# Designing a minibinder against a SunI-like PH domain protein

The target is the sublancin immunity protein SunI-like PH domain-containing protein from Bacillales.

Target sequence: MFTPSISVRKINDNLIIKWQLSHFTVPLEDILEVTEDDTYGGKEANAIRIGPPYGTTDRIFIKTTNKNYLLFTSNAPAILNEINS

Starting binder sequence: DENGEKVEVPYKELKKFFEEKQERLDKIYKSLSKEDRKKFYQFLREVKEVLFLIGNLLAENPEAEKTDGYVPFLKKDYKNAVKVLEKHRDILN

This is the structural model for those sequences.
């Protein structure tokens, strides 16, 4: 199955982030901050970048107690809604 | 066969480089109209790919930050990064 964007779902108190063959599991209790990043290529140097490196319009920064993530997407509202729901 | 070989790059210098170039590019990007941002984005897409790769290398090697250590950079990717950054040096410097 071919998918053009990242997938973000909440399952069993975890945020499951998928891109192509990569899978990331982030416990909801570890999440400290979820914000939109409006910079050219993402502000945070120490964030794991997930998604296509160009061709997307939105970036979402997820700060956790462990690793930080920077999601590259064209559908930030849907992802934020999933995380905040 | 260079596909599996790695170049060791100091973490601290790579992070400083990344942060400086992202900041510079963001300033230019933010100063542009929506129309000119499209041109900027397409013109510099190779630079965006290189910086995306560097960001991930930094994120994947957090212990190197604490130990003043090195980041293993695939030699093929390193050569490509140098080529791309040289091509666009006027806007990156």
């Amino acid at each position: 199955m071919f998918t053009p964007s990242i997938s973000v779902r909440k399952i069993n108190d975890n945020l499951i982030i998928k891109w192509q063959l990569s899978h990331f599991t982030v416990p909801l209790e570890d999440i400290l901050e979820v914000t939109e990043d409006d910079t050219y290529g993402g502000k945070e140097a120490n964030a794991i970048r997930i998604g296509p490196p160009y061709g997307t319009t939105d970036r979402i920064f997820i700060k956790t107690t462990n690793k930080n993530y920077l999601l590259f997407t064209s559908n930030a509202p849907a992802i934020l809604n999933e995380i905040n729901s | 066969d260079e596909n599996g070989e790695k170049v060791e790059v100091p973490y601290k210098e790579l992070k400083k480089f990344f942060e400086e170039k992202q900041e510079r590019l963001d300033k230019i990007y933010k100063s542009l109209s929506k129309e000119d941002r499209k041109k900027f984005y397409q013109f510099l897409r190779e630079v965006k790919e290189v910086l995306f790769l560097i960001g991930n290398l930094l994120a994947e090697n957090p212990e190197a930050e604490k130990t003043d250590g090195y980041v293993p950079f695939l030699k093929k990717d390193y050569k490509n990064a140098v080529k791309v950054l040289e091509k666009h040096r006027d806007i990156l410097n």

All structures and outcomes here are computed predictions, and none has been measured in a laboratory.

## Trial 1: F52I

Q: Does F52I improve or worsen binding to the target?

A: It greatly worsens predicted binding. Phe52, on the binder's second helix, rests against target Arg49, Pro53 and Phe72, whereas the isoleucine variant cannot be placed reliably. A shorter side chain that branches near the backbone may fit this surface poorly. The starting sequence remains the working design.

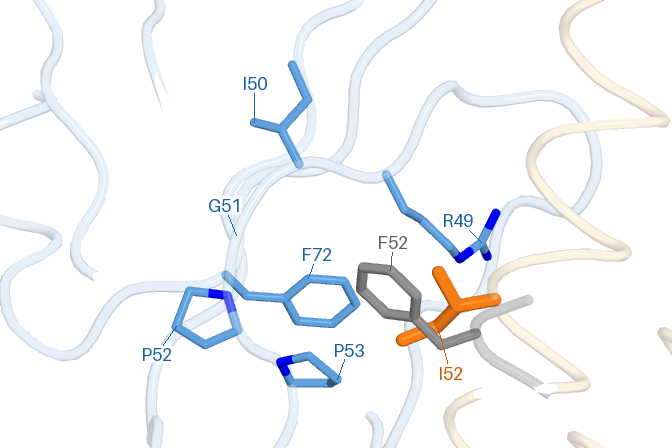
F52I is shown with the old side chain in gray, the new one in orange, and target residues including Arg49, Pro53 and Phe72 in blue. Each close-up shows one of several predicted models, with close polar atoms joined by dashes; the text counts only contacts that most of the models share.

## Trial 2: F40L

Q: Is F40L bad news for binding?

A: Yes, predicted binding is far worse, so the binder keeps Phe40. This second-helix residue touches target Tyr40, and with leucine no convincing complex emerges. The larger ring may support that contact or the binder's own fold.

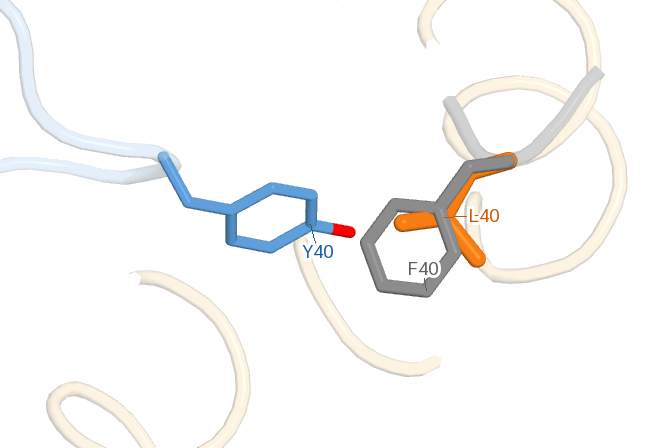
F40L is shown near target Tyr40, with the variant laid onto the earlier design's pose.

## Trial 3: K48P

Q: Is the K48P variant worth pursuing for binding?

A: Yes, it is predicted to bind far better and becomes the working design. In the second helix, binder Lys48 touches target Tyr40 and Tyr54 and hydrogen-bonds to the Tyr40 backbone, but lies near the like charge of target Arg59. Proline instead nestles against target Tyr40 and Pro53.

Binder Leu44 gains contacts with both target tyrosines and binder Phe52 with target Gly41, while binder Phe40 and Glu49 lose packing. Proline usually disrupts helices, but here a compact fit and relief from charge repulsion may outweigh that cost.

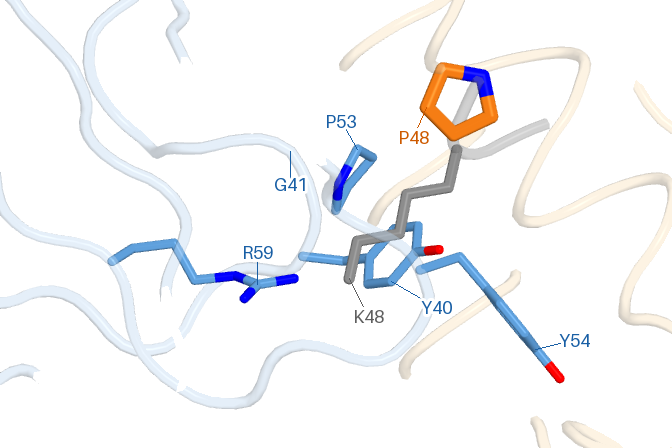
K48P is shown with target Tyr40, Gly41, Pro53, Tyr54 and Arg59.

## Trial 4: R37K

Q: Can you tell me whether R37K helps or harms binding?

A: It harms predicted binding severely and is dropped. Binder Arg37, in the second helix, only grazes target Tyr54, yet the lysine variant has no dependable placement despite keeping the positive charge. The contacts do not explain so large an effect.

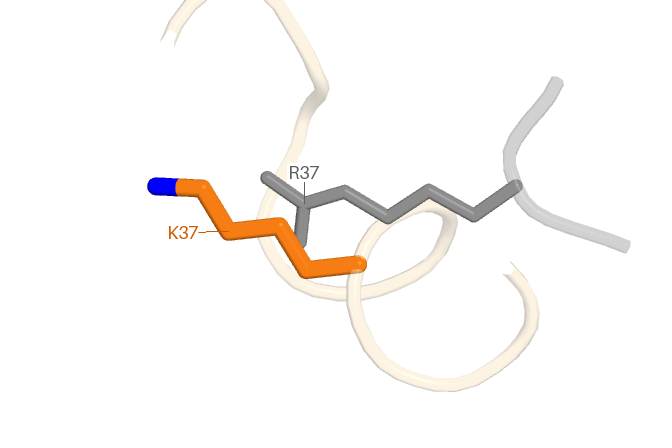
R37K is shown on the earlier design's pose, with no target residue close enough to draw.

## Trial 5: D26N

Q: May I ask whether D26N is bad news for binding?

A: Yes, modelled binding is much poorer, so Asp26 stays in the binder's first helix. Aspartate hydrogen-bonds to the backbone of target Gly41. Asparagine keeps that bond, adds one to the target Tyr40 backbone and touches target Thr39. However, binder Gln22 and Leu44 lose their hydrogen bonds to the same loop. Removing the charge may rearrange a network that the new contacts cannot replace.

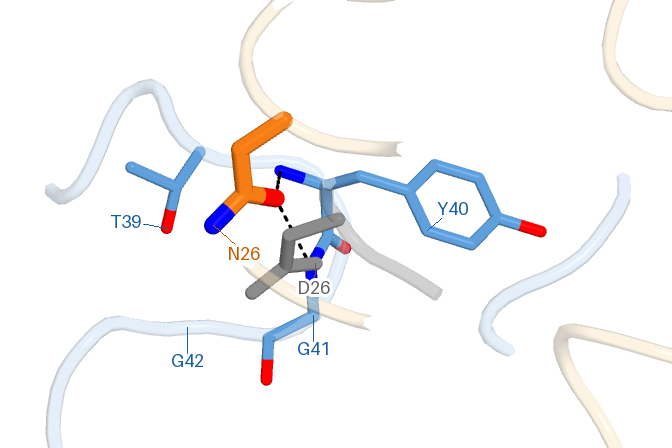
D26N is shown with target Thr39, Tyr40, Gly41 and Gly42.

## Trial 6: N56Q

Q: Is N56Q worth pursuing?

A: No, it is predicted to bind far worse and is set aside. Binder Asn56, in the second helix, touches target Ile48 and hydrogen-bonds to the backbone of target Arg49, both in a strand. Glutamine yields no trustworthy complex, perhaps because its extra carbon carries the amide past the bonding position.

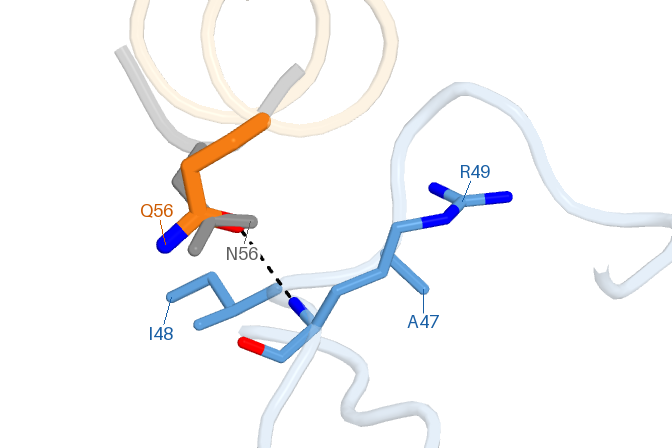
N56Q is shown with target Ala47, Ile48 and Arg49.

## Trial 7: D26Y

Q: Does D26Y strengthen or weaken binding?

A: It weakens predicted binding sharply, and the binder again keeps Asp26. Tyrosine leans on target Thr39 but gives up the hydrogen bond to target Gly41, while binder Pro48 loses contact with target Pro53. Together with D26N, this suggests that a small, negatively charged side chain suits the position.

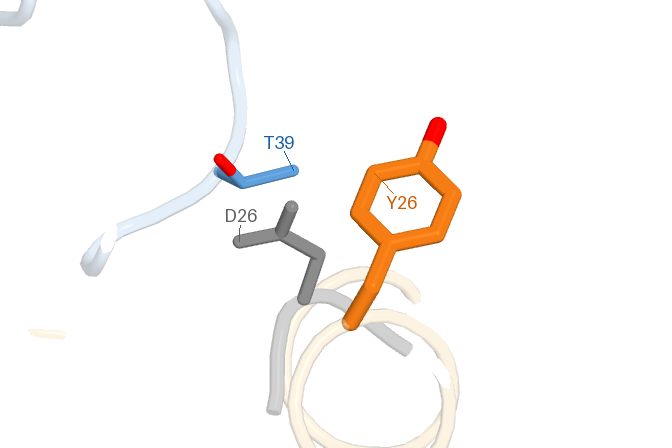
D26Y is shown near target Thr39, with the old binder laid onto the new pose.

## Trial 8: F52Q

Q: Is F52Q bad news for binding?

A: No, it is good news: predicted binding improves, and F52Q joins K48P in the working design. Glutamine gives up the ring's contacts with target Gly41 and Phe72, keeps those with target Arg49 and Pro53, and hydrogen-bonds to the backbone of target Gly51. Binder Lys30 also gains a salt bridge with target Asp38.

A ring is therefore not essential here. Glutamine may offer reach and a polar tip that isoleucine lacks, although isoleucine was tried before K48P.

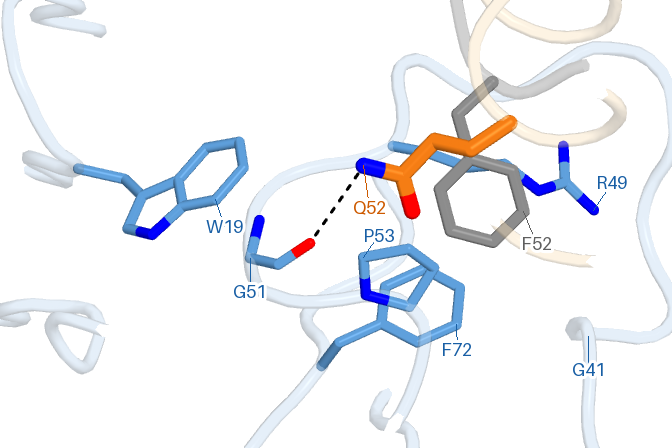
F52Q is shown with target Trp19, Gly41, Arg49, Gly51, Pro53 and Phe72.

## Trial 9: L25F

Q: Is the L25F variant worth taking further?

A: No, its computed binding is far worse, so Leu25 stays in the binder's first helix. Both side chains touch target Tyr40, but with phenylalanine, binder Gln22 and Lys30 lose their hydrogen bonds to the target backbone. The bulkier ring may nudge the helix out of alignment.

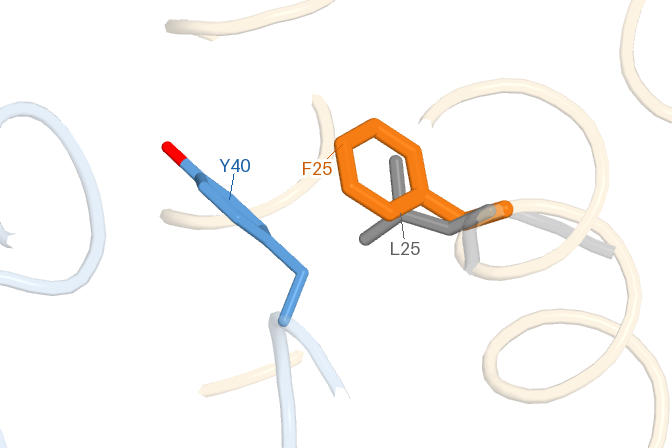
L25F is shown beside target Tyr40.

## Trial 10: Y78F

Q: Does Y78F improve or worsen binding?

A: Neither; it looks neutral in the prediction and is not carried forward. Position 78, in the binder's fourth helix, has no lasting contact with the target as either residue, which may be why the hydroxyl matters little. Binder Leu44 gains packing against target Tyr40 without evident benefit.

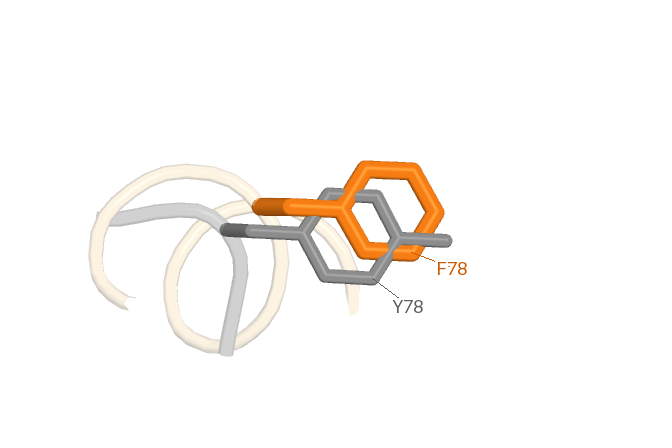
Y78F is shown with no target residue near enough to draw.

## Trial 11: F18Y

Q: Would F18Y be bad news for binding?

A: Yes, predicted binding falls steeply, and the mutation is dropped. Binder Phe18, in the first helix, lies against target Ala45 and Arg49, while the tyrosine variant finds no reliable position on the target. The added hydroxyl may lack room or a hydrogen-bond partner.

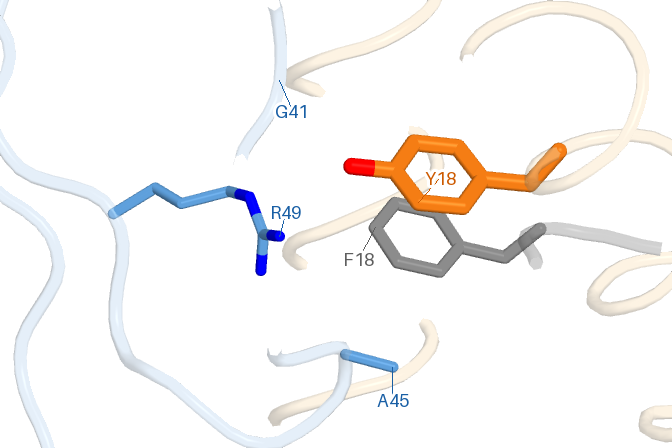
F18Y is shown with target Gly41, Ala45 and Arg49.

## Trial 12: L44M

Q: Is L44M worth pursuing for binding?

A: No, it is expected to bind much worse, so Leu44 remains in the binder's second helix. Leucine's link to target Tyr40 is a backbone hydrogen bond, whereas methionine packs against that residue. Binder Lys30 also loses its hydrogen bond and salt bridge to target Asp38. The longer side chain may shift how this loop sits.

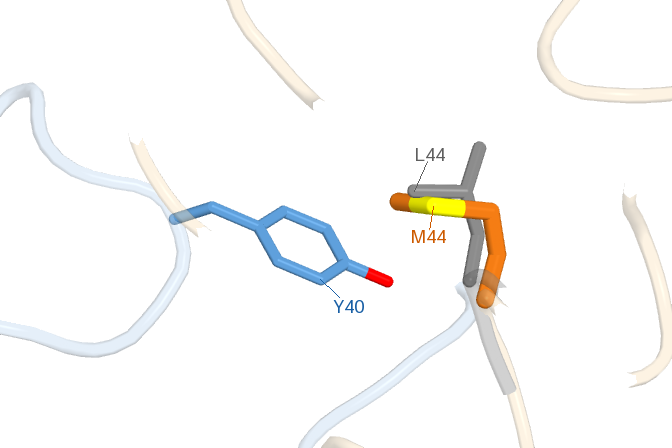
L44M is shown beside target Tyr40.

## Trial 13: Y41L

Q: Can you tell me whether Y41L improves or worsens binding?

A: It worsens predicted binding and is not kept. Binder Tyr41, in the second helix, has no consistent target contact, whereas leucine touches target Tyr40 and Tyr54. However, hydrogen bonds from binder Lys30 to target Asp38 and from binder Leu44 to target Tyr40 disappear. The new nonpolar contacts seem to cost more useful polar ones.

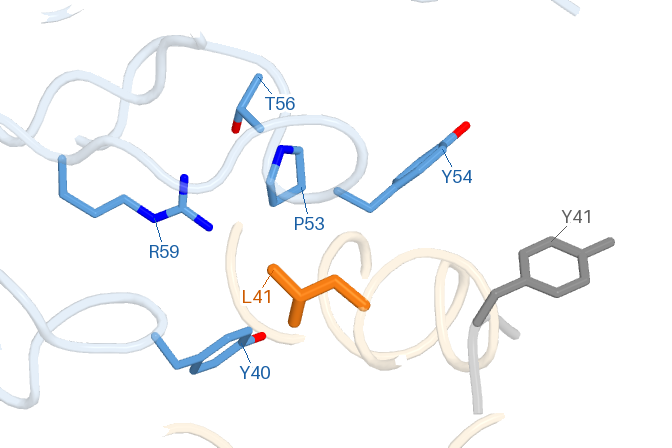
Y41L is shown with target Tyr40, Pro53, Tyr54, Thr56 and Arg59, with the old binder laid onto the new pose.

## Trial 14: P48F

Q: May I ask whether P48F is bad news for binding?

A: Yes, modelled binding is far weaker, so the binder keeps Pro48. Phenylalanine retains proline's contacts with target Tyr40 and Pro53 and adds target Tyr54. Yet binder Leu25 loses touch with target Tyr40, and binder Lys30 and Leu44 lose hydrogen bonds. Since lysine also fares worse than proline, this site probably favors a compact residue.

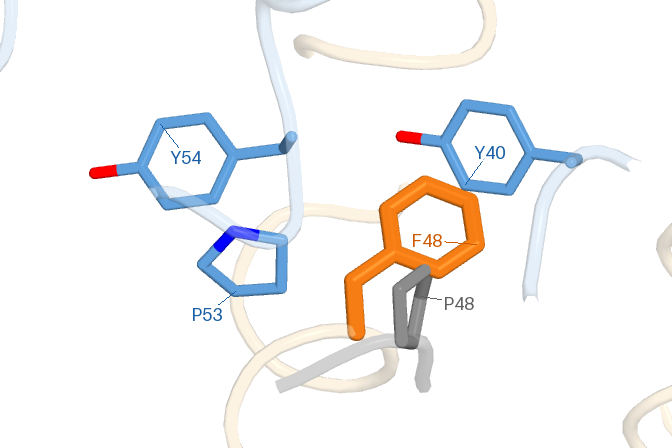
P48F is shown with target Tyr40, Pro53 and Tyr54.

## Trial 15: L53F

Q: Is the L53F variant worth following up?

A: No, it is predicted to bind far worse and is discarded. Neither residue at this position in the binder's second helix touches the target consistently, and binder Glu65 even gains a hydrogen bond to target Asn46. The contacts leave this result unexplained.

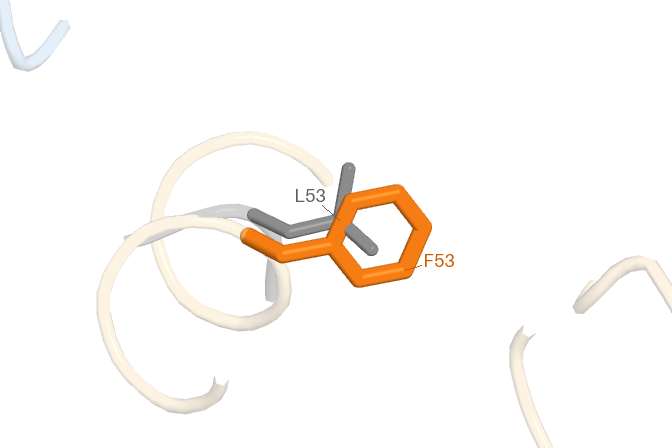
L53F is shown with no target residue close enough to draw.

## Trial 16: Q22F

Q: Does Q22F help or hinder binding?

A: It greatly hinders predicted binding, so Gln22 stays in the binder's first helix. Glutamine touches target Gly41 and hydrogen-bonds to its backbone, while phenylalanine gives no credible complex. The ring cannot supply that bond and may crowd the loop.

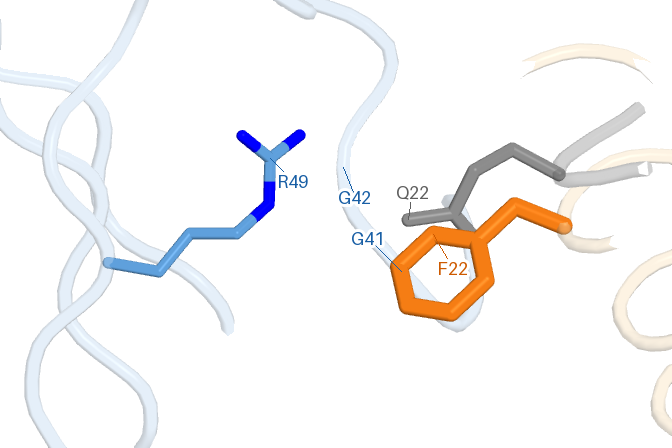
Q22F is shown with target Gly41, Gly42 and Arg49.

## The final design

The best design carries K48P+F52Q. Its interface is modelled with confidence, and it is predicted to bind far better than the start.

Final binder sequence: DENGEKVEVPYKELKKFFEEKQERLDKIYKSLSKEDRKKFYQFLREVPEVLQLIGNLLAENPEAEKTDGYVPFLKKDYKNAVKVLEKHRDILN

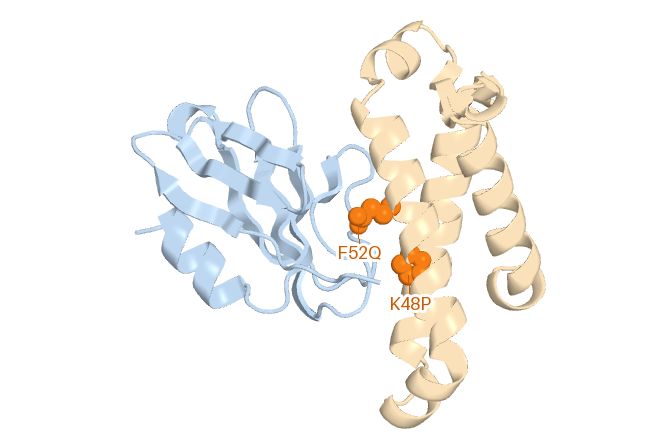
The whole final complex is shown with the target in pale blue, the binder in pale orange and the K48P+F52Q side chains as orange spheres.

## What this target wants from a binder

The predictions favor two helices that surround target Tyr40 and form hydrogen bonds to the target's backbone. On the binder's first helix, they favor an amide at Gln22 for target Gly41, a small acid at Asp26 for the same loop, and a positive Lys30 for target Asp38. Binder Leu25 and Tyr29 pack against target Tyr40, and the nonpolar ring of binder Phe18 covers target Ala45 and Arg49.

On the binder's second helix, they favor Leu44 beside target Tyr40 and a compact, uncharged Pro48 against target Tyr40 and Pro53. Two binder amides, the longer Gln52 and the shorter Asn56, reach the backbones of target Gly51 and Arg49 respectively.

The predictions disfavor added bulk at binder positions 18, 22, 25, 26 and 56, lysine or phenylalanine at 48, isoleucine at 52, and new packing that sacrifices hydrogen bonds to the target's Asp38–Gly41 loop. They also favor keeping binder Arg37, Phe40, Tyr41 and Leu53, even though these make little or no direct contact in the final complex.